A minibinder against a ribosomal protein L11 methyltransferase-like protein

The starting design is a 77-residue minibinder that lays its second strand along an exposed strand of the target, a ribosomal protein L11 methyltransferase-like protein from Peptostreptococcaceae. Nothing here rests on measurement: every structure and outcome is predicted.

Target sequence: MEQVNNDIKEFFNIKASNWDNESKADDNLLKAIFEITGIKNNMKVLDIGCGTGVLFGSLLKYAPSEIVGVDISDKMLEIARKKYGHFDNIKFKNMDVLELDENDFDIVYIYNAYPHIMDVEKLKSKLKQICKSGARIVIVHGMSRNFIENIHKNVGNNISRTLRNVKTETKFWEDVLDIDIAIDTDKFYMLSGILKH

Starting binder: KKKKKLRKVTIKLVDSFSDVDDDDDDDDDEIIVFLKKDDPERWKRLAIKVMEIMKMDTDDIIEFTIILDGEVFTIIV

The two are predicted to dock like this:
């Protein structure tokens, strides 16, 4: 487990300096994602695998009470802090999310990061521990499943898991989520639901 | 210039995710599923939002097949 986390960390550290130039978020898609998932003012938001903070600018438009960005890549977070470190309501956590000690989250976004989370059963348990009753969990990618598999085909299984079709992931997650959104298209991928208690 | 293509997208508005039939679906099929629980007008609005996003920045022709309460509607955009 520690070696796998180090491999993922180093993979993204190498990519960090060019990330924003090579990976541009679609602002219209981000707006739609937030509208579909029902983000509201004063929510406490967790961004798992936040990278350089690609969601933060759009999230701030909803006046969240706090954004907690978690990433194992210190180089990604260095860039995120340069862009957003002046906001009083953003925290930057350089750690494995399974070690996170923050709690009371209203909504969780896993944007373009889910295949890099290797122990999903521990992720489920962690989300139950740190989220409020009725919290929304959002697993989302700003591109198609096939596109993700293509860019990851030369990446080792210690870095990235296969992103399964949304129906398969629905069955996998229904033990902890009341799922109400499943989207698997050429434009984007989303699985979302309310955390069971 | 990239050639336009016809894309087929299925939108299902279901009462339960157990109603999502997966016996004949291709792994490559494009699918959008919303639960019709709580506020029936909410998930209709969300379906429209997703269709709008799917049309953005593409010249593709998209055939949406919408399945609602046993009824089938087809929209080509």
């Amino acid at each position: 487990m520690e070696q796998v986390n180090n491999d993922i960390k180093e993979f993204f550290n190498i990519k960090a300096s060019n990330w924003d130039n090579e990976s541009k978020a679609d602002d219209n898609l981000l707006k739609a994602i937030f509208e579909i998932t029902g983000i509201k003012n004063n929510m406490k938001v967790l961004d798992i695998g936040c990278g350089t903070g690609v969601l933060f600018g759009s999230l701030l438009k909803y006046a969240p009470s706090e954004i907690v960005g978690v990433d194992i890549s210190d180089k990604m977070l260095e860039i995120a802090r340069k862009k957003y470190g002046h906001f009083d309501n953003i925290k930057f956590k350089n750690m494995d999310v399974l070690e996170l000690d923050e709690n009371d989250f209203d909504i969780v976004y896993i944007y373009n990061a889910y295949p890099h989370i290797m122990d999903v059963e521990k992720l489920k348990s962690k989300l139950k521990q740190i989220c409020k009753s009725g919290a929304r969990i959002v697993i989302v990618h700003g591109m198609s499943r096939n596109f993700i598999e293509n860019i990851h085909k030369n990446v080792g299984n210690n870095i990235s898991r296969t992103l399964r079709n949304v129906k398969t992931e629905t069955k996998f997650w229904e033990d902890v989520l009341d799922i109400d959104i499943a989207i698997d298209t050429d434009k984007f991928y989303m699985l979302s639901g309310i955390l069971k208690h | 210039k990239k050639k336009k293509k016809l894309r087929k997208v299925t939108i299902k508005l279901v009462d339960s995710f157990s109603d999502v039939d997966d016996d004949d679906d291709d792994d490559d099929d494009e699918i959008i599923v919303f639960l019709k629980k709580d506020d029936p007008e909410r998930w209709k609005r969300l379906a429209i939002k997703v269709m709008e996003i799917m049309k953005m920045d593409t010249d593709d022709i998209i055939e949406f097949t919408i399945i609602l309460d046993g009824e089938v509607f087809t929209i080509i955009v």

Binder Ile31, Val33 and Leu35 make backbone hydrogen bonds with target Asp184, Ala182 and Asp180, respectively. Alongside, the binder's helix sets Leu46, Val50 and Ile53 against a hydrophobic patch of target Leu29, Ala32, Ile36 and Phe188. An acidic binder loop runs past target Lys167 and Arg145.

The first design carries L46V+I53Q. Binder Leu46 touches target Ile36, while Ile53 rests among target Asn28, Leu29, Ala32, Lys187 and Phe188. Introduced into the binder, the pair lowers predicted affinity and is dropped. Val46 still meets Ile36, and Gln53 hydrogen-bonds to the Asn28 backbone. The loss of hydrophobic surface probably outweighs that bond, though the mutations cannot be separated.

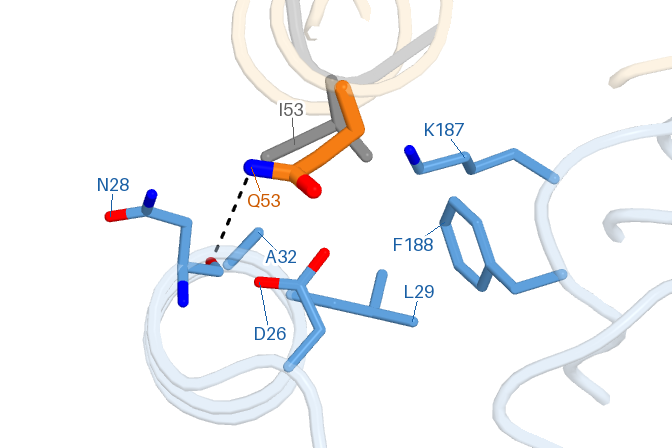
I53Q beside target Asn28, Leu29, Ala32 and Phe188, with the old side chain gray, the new one orange and target residues blue. In every panel, a dashed line is a polar contact in that particular model; only those that persist from model to model count as bonds in the text.

V33W+D57Q changes the valine paired with target Ala182 and an aspartate close to the like charge of target Asp26. Compared with the best design so far, this binder shows a large predicted loss of affinity. Trp33 keeps the backbone bond and leans on Ala182, while Gln57 hardly reaches the target. Removing a repulsion should help, so the bulky indole is the likelier culprit, but neither mutation is kept.

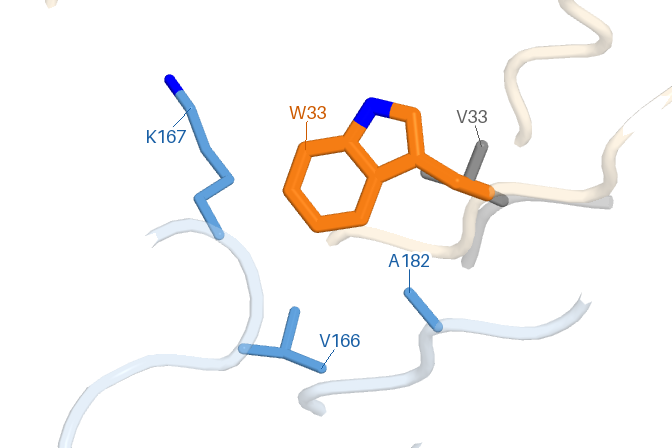
V33W with target Val166, Lys167 and Ala182.

D27E lengthens a loop residue that forms a salt bridge with target Arg145 and a hydrogen bond with Asn165. If it goes ahead, the best design so far is expected to be roughly matched, so Asp27 stays. Glu27 finds no steady partner, suggesting those contacts are dispensable. The strand also seems to slip, with binder Phe34 now pairing with target Ala182.

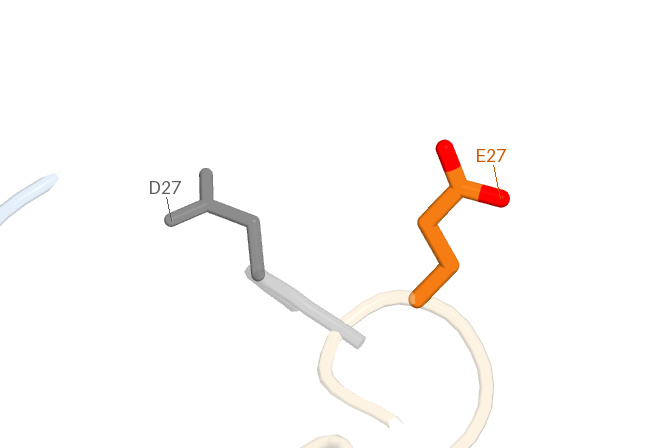
D27E, with the old binder laid onto the new pose and no target residue near enough to draw.

L46A trims the leucine lying against target Ile36. It renders the binder less potent in the prediction and is set aside. Ala46 still touches Ile36, but a methyl group presumably covers that hydrophobic surface less well.

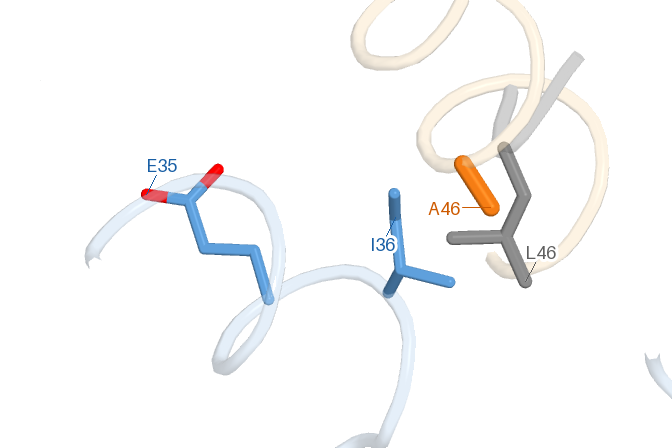
L46A with target Glu35 and Ile36.

R7Q+L35V replaces an arginine resting on target Asp186 and the leucine that touches and pairs with target Asp180. The combination appears strongly detrimental to modelled binding and is discarded. Both new residues only graze those partners, and the pose shifts. Loosening this end of the strand pairing may be responsible, though Gln7 could contribute.

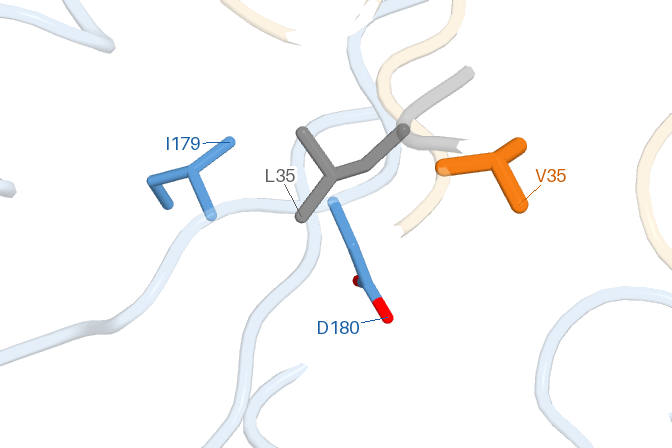
L35V with target Ile179 and Asp180.

I31H alters the strand residue that touches target Val166 and Lys167 and pairs with Asp184. Once introduced, it severely compromises predicted affinity, so Ile31 stays. The binder can no longer be placed reliably, which leaves no contacts to explain the result.

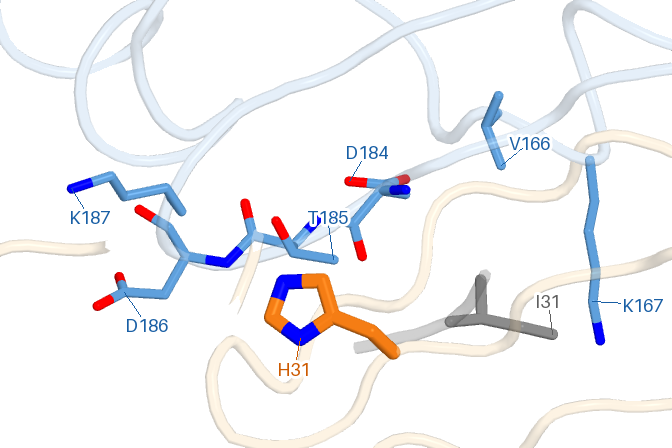
I31H laid onto the earlier design's pose, near target Val166, Lys167, Asp184, Thr185 and Asp186.

D25E extends a loop aspartate salt-bridged to target Lys167. Against the best design so far, this binder shows essentially no change in computed affinity and is not adopted. Glu25 makes the same bridge, so the loop apparently accommodates either length.

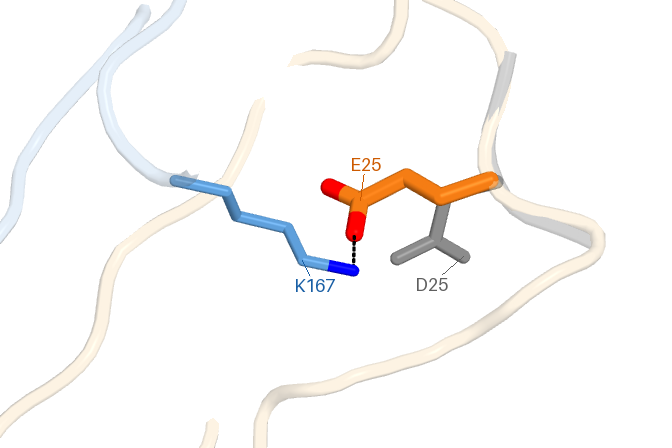
D25E with target Lys167.

L46I moves the branch point of the side chain touching target Ile36. With it in place, the starting design is predicted to be outperformed, and this becomes the best design so far. Ile46 reaches target Ile181 as well as Ile36. Given the alanine and valine designs, the site seems to want a full-sized aliphatic group, with isoleucine fitting better than leucine.

The binder's strand also changes register: Phe34 pairs with target Ala182, Val33 lies against target Ile183, and Ile31 meets target Thr185. A similar slip accompanied D27E without benefit, so the added packing of Ile46 is the more plausible cause.

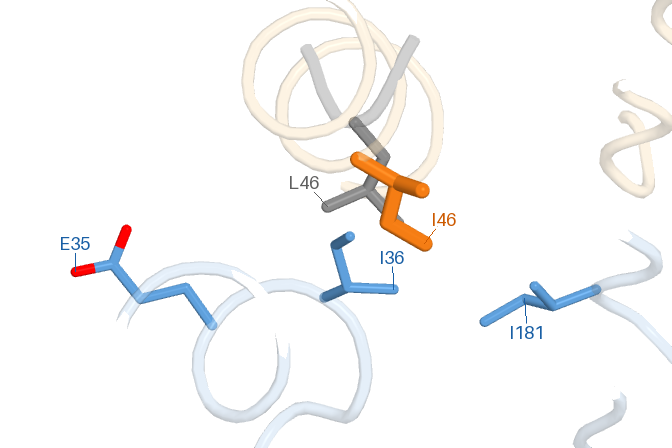
L46I with target Glu35, Ile36 and Ile181.

On that background, R7H+V33F replaces the arginine, now salt-bridged to target Asp186, and the valine on target Ile183. The pair renders the binder far less potent in the model and is dropped. His7 offers a hydrogen bond in place of the bridge, and Phe33 still contacts Ile183. Weaker charge pairing or an oversized ring could each be to blame.

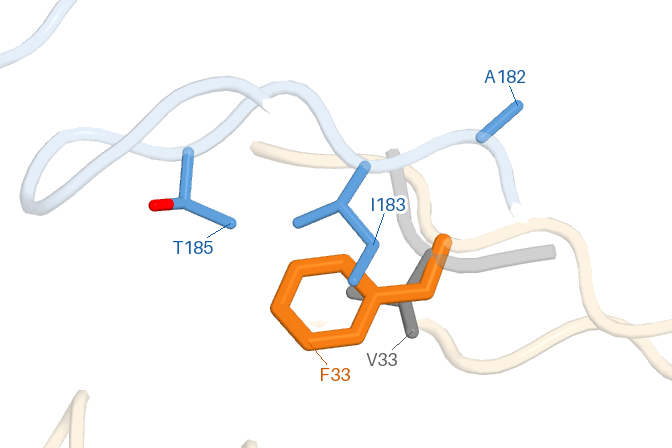
V33F with target Ala182, Ile183 and Thr185.

V50M+I53W enlarges two helix residues: Val50, which only brushes target Ile36 and Ile183, and Ile53, seated on target Leu29, Ala32 and Phe188. This appears highly detrimental to predicted binding and is not retained. Met50 reaches Phe188, and Trp53 keeps the isoleucine's neighbours. The contacts do not explain so large a loss, although crowding is plausible.

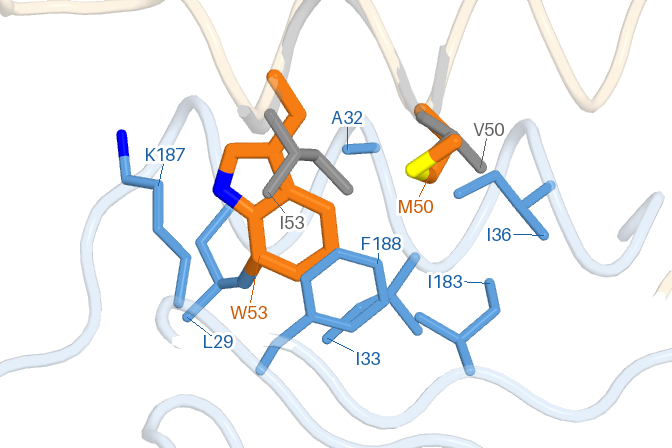
V50M+I53W with target Leu29, Ala32, Ile36, Ile183 and Phe188.

I31E+M54A changes two residues touching target Thr185, with Met54 also reaching target Lys187. Introduced together, they improve predicted affinity, and both join Ile46 in the best design so far. Glu31 lies along Thr185 and target Asp186 and hydrogen-bonds to the latter's backbone, while Ala54 scarcely meets Lys187. Position 31 has different neighbours from when histidine was tried, which may let a polar group work here. Removing the methionine's bulk could equally matter.

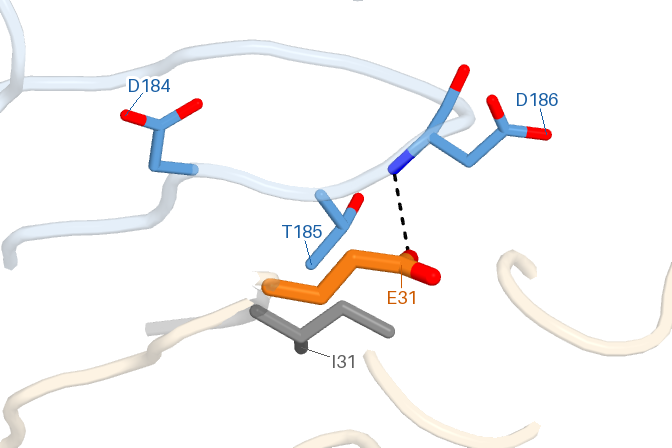
I31E with target Asp184, Thr185 and Asp186.

S18R replaces a loop serine whose backbone hydrogen-bonds to target Glu174. Relative to the best design so far, predicted affinity is about unchanged, and Ser18 stays. Arg18 makes only glancing contact with Glu174, so the opposite charges apparently gain little from being near each other.

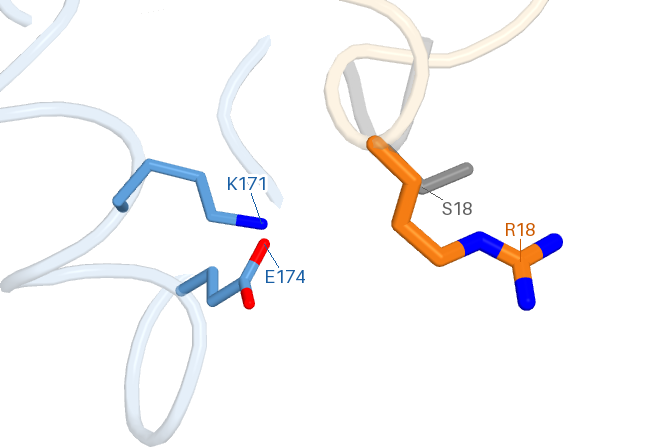
S18R with target Lys171 and Glu174.

F17H swaps the loop ring that spreads across target Thr170 and Ile179 through Ala182. If it goes ahead, the best design so far is expected to remain the better binder, so Phe17 is kept. His17 holds only Ile179, and binder Asp22 loses its contacts with target Lys167 and Thr168. The larger, less polar phenyl ring probably anchors this loop.

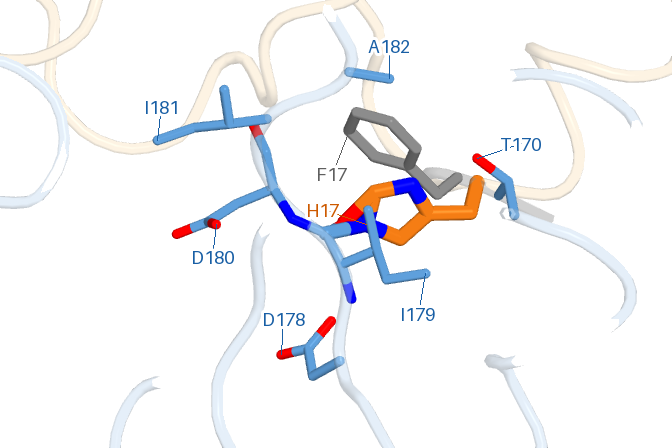
F17H with target Thr170, Ile179, Asp180, Ile181 and Ala182.

V33L adds a carbon to the residue resting on target Ile183. It renders the binder much less potent by prediction and is discarded. Leu33 instead touches target Lys167 and pairs with Ala182, as though the original register had returned, and binder Val50 loses Ile183. A compact, beta-branched residue may hold the strand best, consistent with the tryptophan and phenylalanine designs.

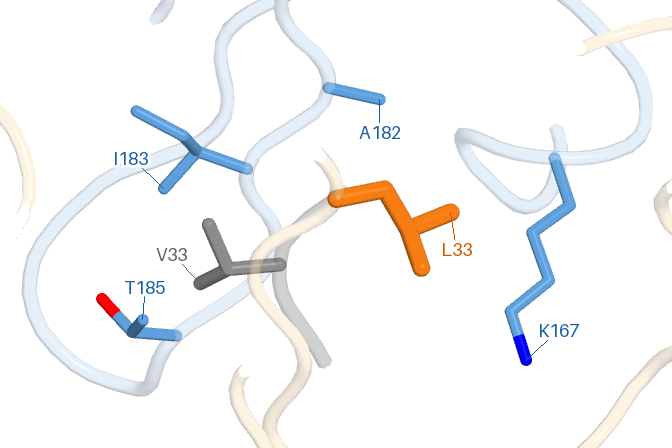
V33L with target Lys167, Ala182, Ile183 and Thr185.

D26G removes a loop side chain that hydrogen-bonds to target Asn165 and forms a salt bridge with Lys167. It appears inconsequential for computed binding and is not carried forward. Gly26 has no lasting contact, but neighbouring binder acids probably satisfy Lys167.

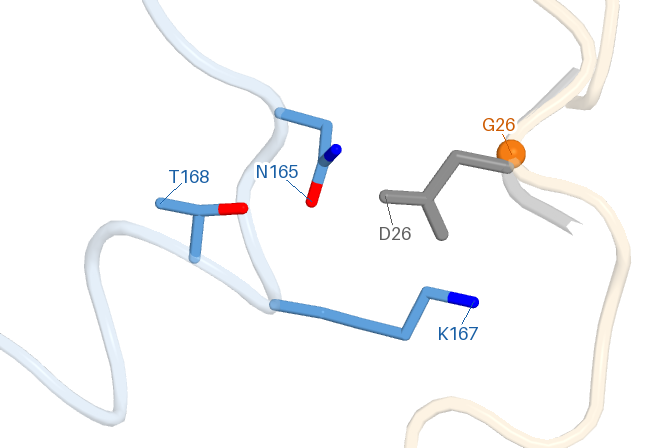
D26G with target Asn165, Lys167 and Thr168.

The best design overall carries I31E+L46I+M54A. Its interface is modelled with confidence, and it is predicted to bind far better than the start.

Final binder: KKKKKLRKVTIKLVDSFSDVDDDDDDDDDEEIVFLKKDDPERWKRIAIKVMEIAKMDTDDIIEFTIILDGEVFTIIV

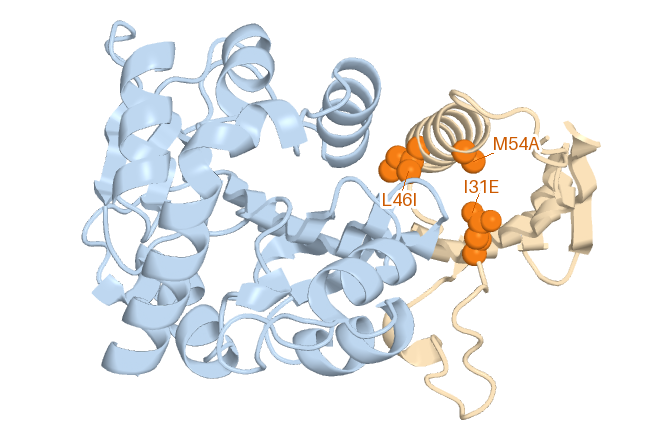
The whole final complex, with the target pale blue, the binder pale orange and the side chains of I31E+L46I+M54A as orange spheres.

The predictions favor a binder that pairs a strand with this target and covers the adjoining hydrophobic patch with closely fitting side chains. The backbones of binder Ile32, Phe34 and Lys36 pair with target Asp184, Ala182 and Asp180. Binder position 33 suits a compact valine over target Ile183, position 46 an isoleucine spanning target Ile36 and Ile181, and position 17 a phenylalanine. Isoleucine at binder position 53 and glutamate at 31 with alanine at 54 are also favored, as is keeping Arg7 and Leu35, though that evidence comes from paired mutations.

On the binder, the predictions argue against enlarging position 33, shrinking 46, bulking up 50 and 53 together, or putting histidine at 17 or, in the starting register, at 31. The individual polar contacts tested in the loop seem to matter much less than the fit of the strand and helix.